# Shaping a minibinder against a plant homeodomain

The target was a homeobox domain-containing protein from asterids: MEGGSDDDQDGDDKPPKKKRYHRHTPQQIQELESLFKECPHPDEKQRLELSRRLCLETRQVKFWFQVK

The starting design was a helical minibinder of 93 residues: PPRLSARERRRFRRLLRRAAEAIQDGDYAAALRIIRRIRRRMAPYSPHRVRRARRAYRRWRRHGASDEDSDRAMDYRWDVLDRLPDAVLHANQ

This is the structural model for those sequences.
């Protein structure tokens, strides 16, 4: 009787090879967090600059600041 | 109309982060499950924005639910993440 499995079951049964799409590097995370301390609500120009510098799409930068 | 509390908003923001992490890890099924939970629970607070996110979510299920790693599939996935945070962040407005 499997009564206790509630959380991240998905991670425990993963297939041998899961194709991995681009994710934020530690350097990207560190830079985003540093900038968040200075400017929690960047405008579009600031987000575009970050997008270019971090090699992220503008929508990814916007999302990160929305949910941090 | 119900009002979303600060605690509930933080909880939804955390769920959004977990969905994005799943997308970044290529676990699109996990991301869909989290997004479905957010969509269903946010609907009373922000019905117009949730309805737009629901349409994007359905397009993702139809066209981007596979493990396909193409620009088009990623556009469907990110279209949901463009819209669902707006429902969470602008609830009560």
């Amino acid at each position: 009787m499997e009564g206790g499995s509630d959380d991240d079951q998905d991670g425990d049964d993963k297939p041998p090879k899961k194709k991995r799409y681009h994710r934020h590097t530690p350097q990207q995370i560190q830079e985003l967090e540093s900038l968040f301390k200075e400017c929690p609500h960047p405008d579009e120009k600031q987000r575009l600059e970050l997008s270019r510098r971090l090699c992220l799409e503008t929508r990814q930068v916007k999302f990160w600041f929305q949910v941090k | 109309p119900p009002r979303l509390s600060a605690r509930e908003r933080r909880r939804f923001r955390r769920l959004l982060r977990r969905a994005a992490e799943a997308i970044q890890d290529g676990d699109y099924a996990a991301a869909l499950r989290i997004i479905r939970r957010i969509r269903r629970r946010m609907a009373p607070y922000s019905p117009h924005r949730v309805r737009r996110a629901r349409r994007a979510y359905r397009r993702w299920r139809r066209h981007g639910a596979s493990d396909e790693d193409s620009d088009r599939a990623m556009d469907y996935r990110w279209d949901v993440l463009d819209r669902l945070p707006d429902a969470v962040l602008h609830a009560n407005q």

The site combined a target helix, carrying Arg59, Phe63, Gln66 and Val67, with a basic loop around Tyr21 and Arg23. The binder faced it with helices 1 and 4. All structures and outcomes here were computed, and none comes from a binding measurement. Each step made substitutions in the template, meaning the best design so far, and was compared with it.

## The charged rim and the Phe63 patch

Step 1 introduced D25A/D82S, and predicted affinity fell. Binder Asp25, on helix 1, had formed a salt bridge with target Arg23, while Asp82, on helix 4, had only grazed target Arg59. The variant could not be placed reliably, perhaps because it offered less negative charge to a basic surface.

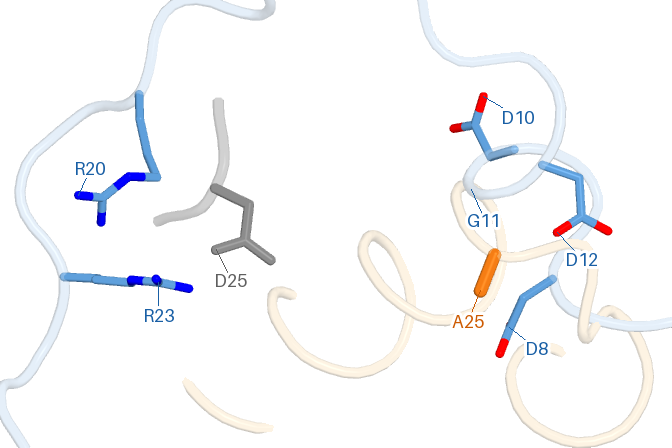
D25A overlaid on the earlier pose near target Arg20 and Arg23, with the old side chain gray, the new one orange and target residues blue. In every panel, a dashed line is a polar contact in that particular model; the text follows the consensus of the predictions, so the two can differ.

In step 2, M74E/P85A improved the modelled interface and became the template. On helix 4, Met74 had rested against target Tyr21, whereas Glu74 brushed target Arg59 and Gln60. Ala85 kept the proline's contact with target Phe63, but not with Gln66. The binder shifted, reaching target Trp64 and losing its Asp86 hydrogen bond to target Gln66. Added negative charge or a more regular helix may have helped.

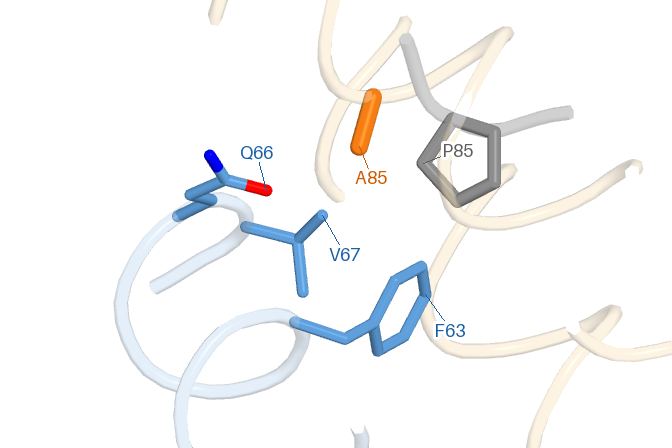
P85A beside target Phe63, Gln66 and Val67.

With E74P/L81P in step 3, computed binding went down sharply. Binder Leu81 had leaned on target Phe63, and Glu74 had made only light contact. No dependable pose emerged. Proline lacks a backbone hydrogen-bond donor, so the pair probably distorted helix 4.

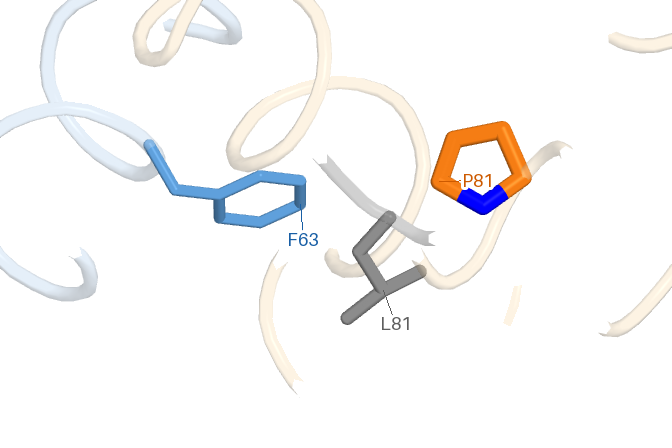
L81P overlaid on the earlier pose at target Phe63.

Step 4, L16R/D75S, was predicted to be strongly deleterious. Leu16 on helix 1 had covered target Phe63 and Val67, and Asp75 on helix 4 had paired with target Arg59. Putting a charge on a nonpolar patch while removing a salt bridge could explain why no convincing complex formed.

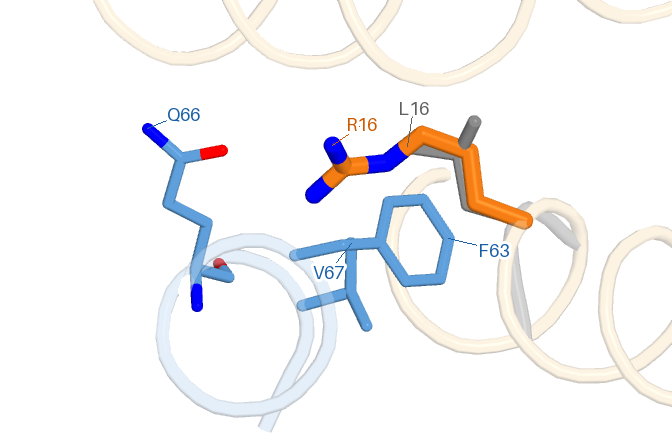
L16R overlaid on the earlier pose near target Phe63, Gln66 and Val67.

For A20L/L89N in step 5, predicted affinity rose, and both substitutions were carried forward. On helix 1, Ala20 had touched target Phe63 and Trp64; the larger leucine met Phe63 alone. On helix 4, Asn89 turned a glancing contact into a hydrogen bond with the backbone of target Gln66. In the shifted pose, binder Glu74 and Asp82 formed salt bridges with target Arg59 and Lys62 respectively, although Glu74 also approached the like-charged target Glu57.

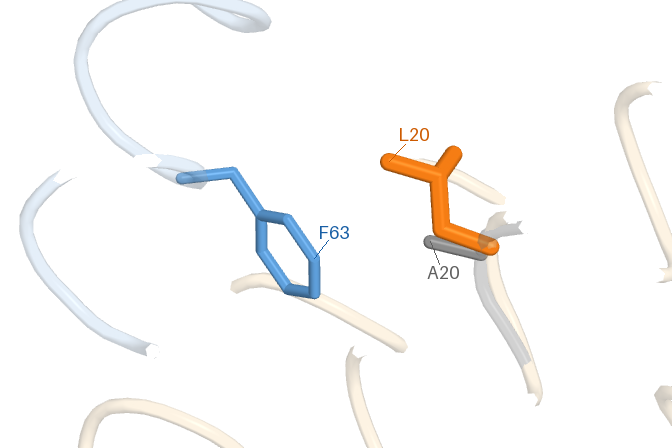
A20L at target Phe63, with the old binder overlaid on the new pose.

## Helix 1 and the Arg23 edge

Step 6 tried R13K/E21Q/G26S, which was predicted to be neutral, so the template stayed. On helix 1, Lys13 kept the arginine's packing against target Val67 but lost its hydrogen bond to the target Gln66 backbone. Gln21 gave up the glutamate's contact with target Arg23, and loop position 26 remained unengaged. Neither lost contact seemed essential here.

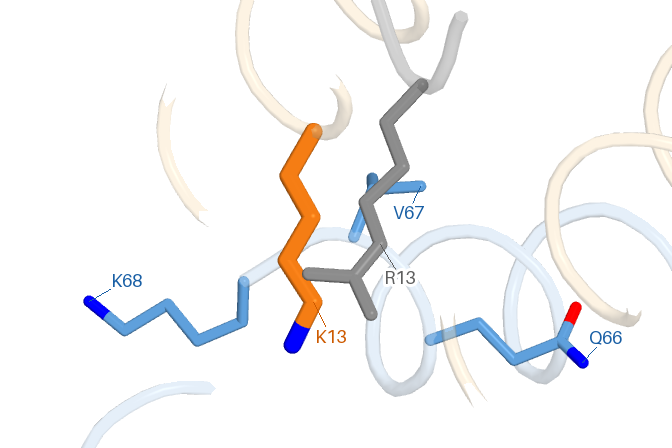
R13K beside target Gln66, Val67 and Lys68.

The modelled interface deteriorated greatly under D25E/L81I in step 7. Binder Glu25 kept the charge, yet lost the salt bridge to target Arg23 as the pose moved. Ile81 still touched target Phe63. The longer acid may have fitted poorly, or the β-branched isoleucine may have strained helix 4.

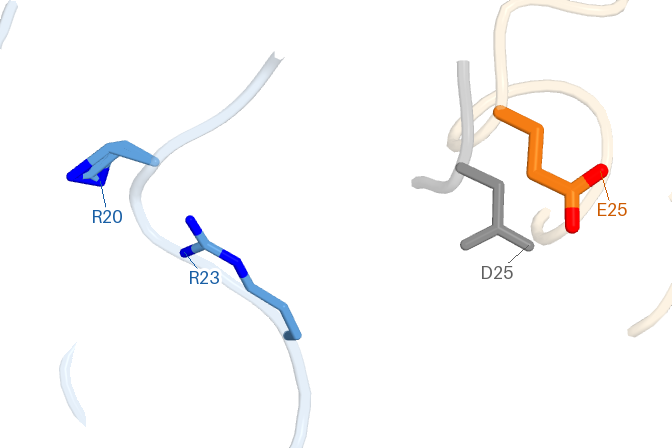
D25E near target Arg20 and Arg23.

Step 8, L16R/D25A/R33E, was far inferior by the score and gave no trustworthy pose. Binder Arg33, on helix 2, had made no lasting contact. The likelier causes were the loss of Leu16 from target Phe63 and Val67, and of Asp25 from target Arg23.

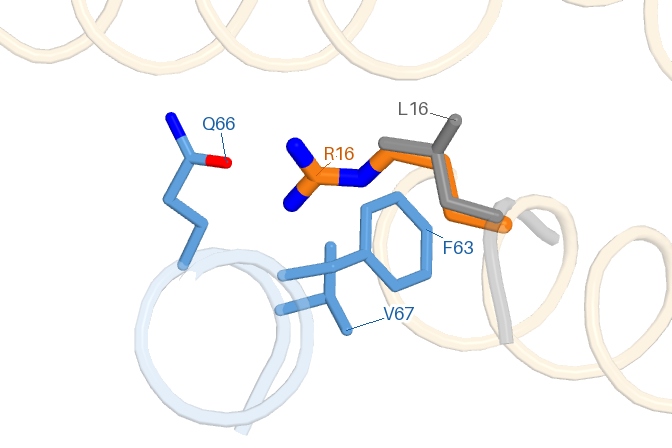
L16R overlaid on the earlier pose beside target Phe63, Gln66 and Val67.

After Q24S/R39I in step 9, computed binding went up, giving a new template. Gln24 on helix 1 had hydrogen-bonded to the backbone of target His22, whereas Ser24 only skimmed target Arg23. Position 39, on helix 2, stayed clear of the target. The pose shifted and binder Glu74 lost its salt bridge, so the contacts did not explain the gain.

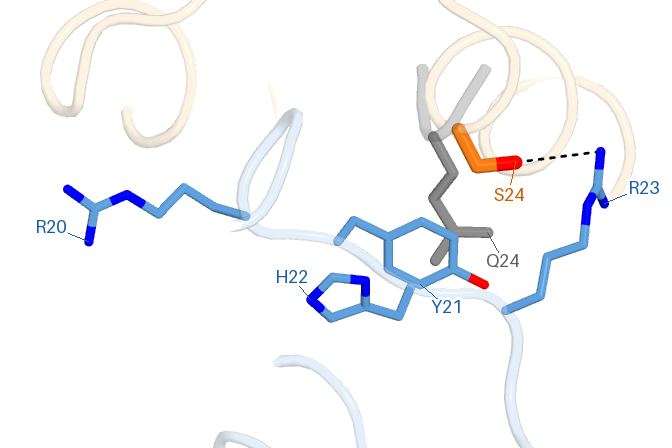
Q24S beside target Arg20, Tyr21, His22 and Arg23.

## Helix 4 and its neighbours

Step 10 brought L20I/W78Y, and the modelled interface deteriorated. Binder Ile20 still met target Phe63. Trp78 had spanned target Arg59, Gln60 and Phe63, but tyrosine reached only Arg59. Hydrogen bonds to target Gln66 and the salt bridge to target Lys62 also disappeared, suggesting that the broad indole ring had helped seat the binder.

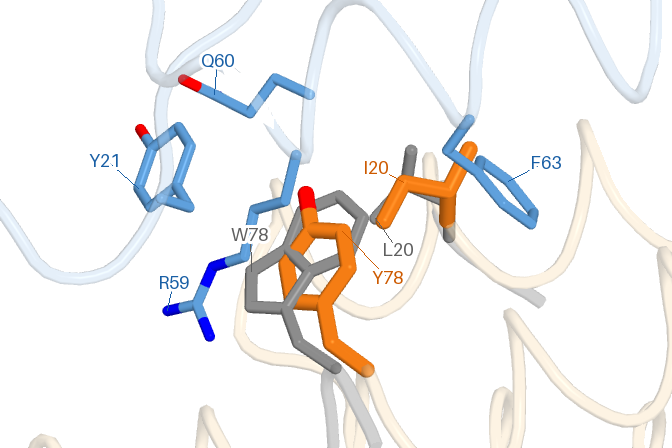
W78Y and L20I among target Tyr21, Arg59, Gln60 and Phe63.

The pair E74D/N89L, in step 11, was inferior by the score. Where binder Glu74 had hardly reached target Arg59, aspartate formed a salt bridge and touched target Arg20, but lay near target Glu57. Leu89 could not supply asparagine's hydrogen bond to the target Gln66 backbone. That loss and the repulsion may have outweighed the new bridge.

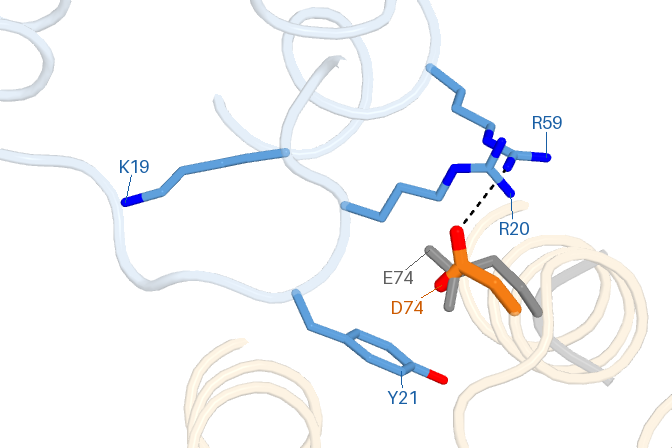
E74D near target Lys19, Arg20, Tyr21 and Arg59.

Step 12, H48R/Y76L/L81F, was predicted to be beneficial and became the template. Positions 48 (helix 3) and 76 (helix 4) had no steady target contact before or after. Binder Phe81 took over leucine's place against target Phe63, plausibly offering a broader, aromatic surface. Binder Asp71 and Glu74 also gained contacts with target Lys19. No substitution could be credited alone.

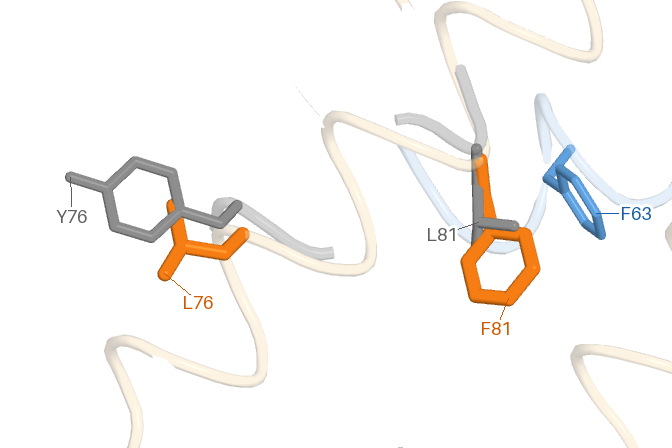
L81F and Y76L, shown with target Phe63.

On making D75N/D82S/A85S in step 13, predicted affinity fell steeply. Binder Asp75 had bridged to target Lys19 and Arg59, Asp82 had paired with target Lys62, and Ala85 had nestled against target Phe63 and Gln66. The pose became uncertain, probably because helix 4 lost these charge pairs and gained a hydroxyl at a packing position.

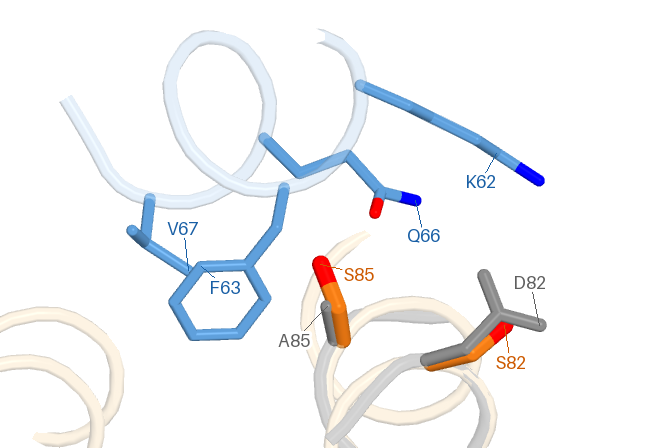
A85S and D82S overlaid on the earlier pose near target Lys62, Phe63, Gln66 and Val67.

## Across the Val67 end and the basic loop

Step 14 tested R13A/D25S, and computed binding went far down, with no reliable placement. Binder Arg13 had held target Gln66 and Val67, while Asp25 had held target Arg23. Shortening one and neutralizing the other may have loosened helix 1 at both ends of its contact.

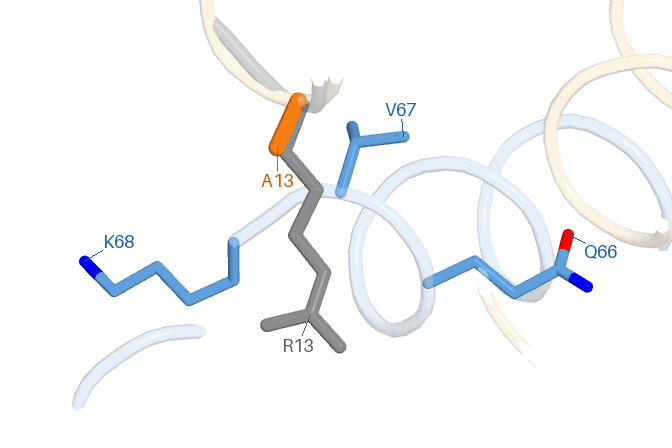
R13A overlaid on the earlier pose near target Gln66, Val67 and Lys68.

E21L/D25N/D75N, in step 15, was predicted to be highly deleterious. The binder moved, and Leu21 found target Ile29 and Trp64, where the glutamate had merely brushed target Arg23. However, Asn25 and Asn75 lost the salt bridges to target Arg23, Lys19 and Arg59. New nonpolar contact apparently could not repay the missing charges.

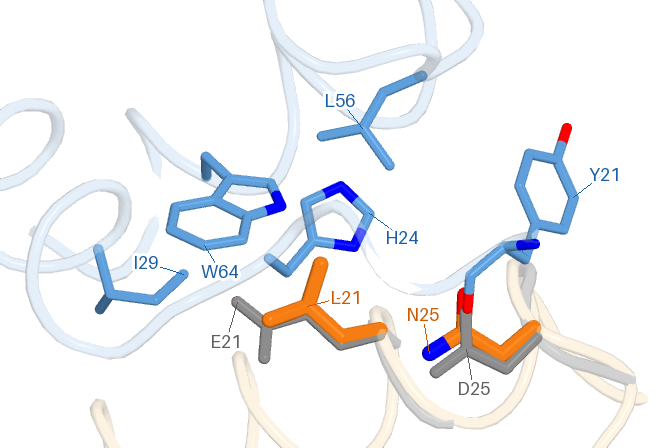
E21L and D25N near target Tyr21, His24, Ile29, Leu56 and Trp64, with the old binder overlaid on the new pose.

In step 16, L16V/L20I/D71G made the modelled interface deteriorate severely, leaving the pose unresolved. The two binder leucines had together covered target Tyr21, Phe63 and Val67, and Asp71 on helix 4 had hydrogen-bonded to the target Lys19 backbone. Both β-branched residues and glycine favor helices less, so the fold may have suffered along with the packing.

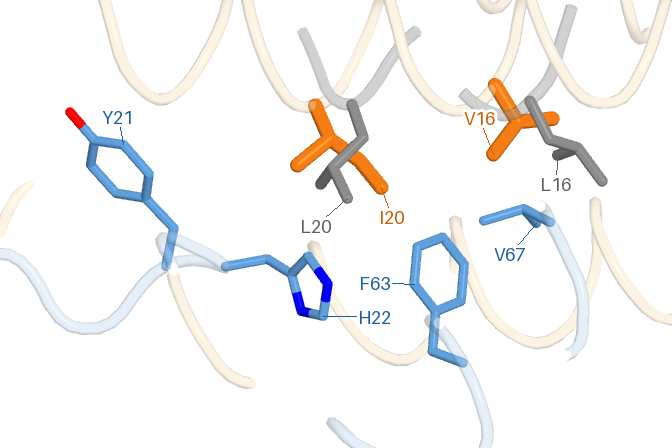
L16V and L20I beside target Tyr21, His22, Phe63 and Val67.

Step 17, R13N/L20D, proved greatly inferior by the score. Binder Asn13 still touched target Val67 but lost the hydrogen bond to target Gln66. Asp20 stayed against target Phe63 while losing Tyr21, and binder Asp71 and Glu74 released target Lys19. Since step 6 had tolerated losing that hydrogen bond, the carboxylate against an aromatic face was the stronger suspect.

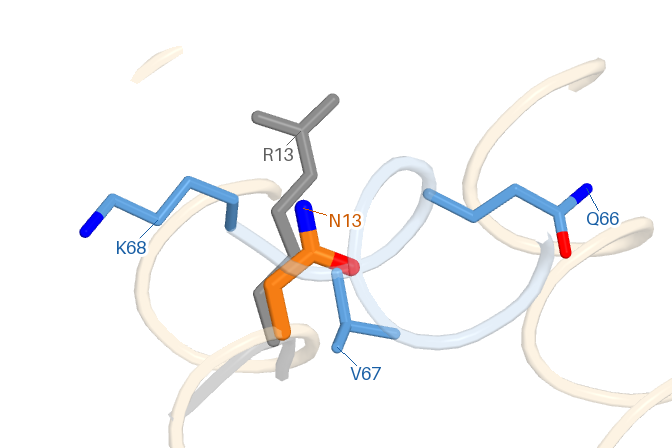
R13N beside target Gln66, Val67 and Lys68.

With E74W/F81Y in step 18, predicted affinity fell a long way, and no clear pose was found. Binder Glu74 had lain along target Lys19, Arg20 and Tyr21, hydrogen-bonding to the Tyr21 backbone. Tryptophan may have crowded that loop, while Tyr81 added a hydroxyl to the ring that had contacted target Phe63.

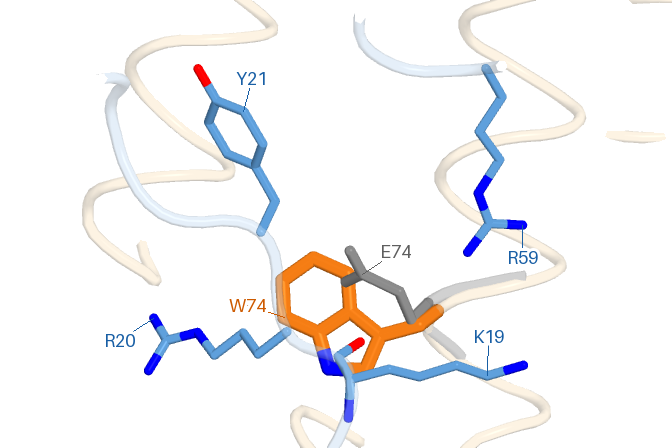
E74W overlaid on the earlier pose near target Lys19, Arg20, Tyr21 and Arg59.

Step 19 combined L16F/D71E/F81L, and computed binding went down heavily, without a credible pose. Leucine at binder position 81 had served against target Phe63 in earlier templates. Suspicion therefore fell more on Phe16 crowding target Phe63 and Val67, or on Glu71 overshooting the target Lys19 backbone.

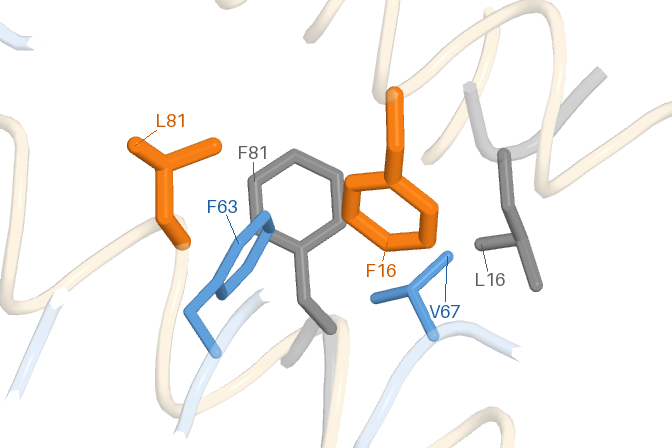
L16F and F81L beside target Phe63 and Val67.

## What the target wants

The best design came from step 12 and carried A20L/Q24S/R39I/H48R/M74E/Y76L/L81F/P85A/L89N. It was far superior to the start by the score, and its interface was modelled with confidence.

Its sequence was: PPRLSARERRRFRRLLRRALEAISDGDYAAALRIIRRIIRRMAPYSPRRVRRARRAYRRWRRHGASDEDSDRAEDLRWDVFDRLADAVNHANQ

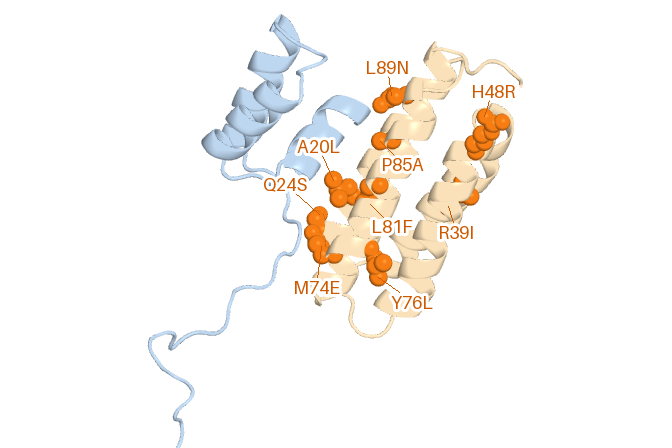
The final complex, with the target pale blue, the binder pale orange and side chains changed from the start as orange spheres.

The predictions favored a nonpolar core around target Phe63, extending to Tyr21 and Val67. The binder supplied it through leucines at 16 and 20, a broad tryptophan at 78, phenylalanine at 81 and a small alanine at 85.

Around that core, they favored acids facing the target's basic residues: binder Asp25 to Arg23, Asp69 to Arg20, Asp75 to Lys19 and Arg59, and Asp82 to Lys62. Binder Asp71 and Glu74 hydrogen-bonded to the target loop's backbone, while Arg13, Arg17, Asp86 and Asn89 held the end formed by target Gln66 and Val67. Lysine also appeared acceptable at binder position 13.

The predictions argued against charges in the core, prolines within helix 4, bulk at position 74, and neutralizing the acids that formed salt bridges. Even conservative changes of length or branching often accompanied losses. Because substitutions always came in groups, each preference for a single position remained an inference.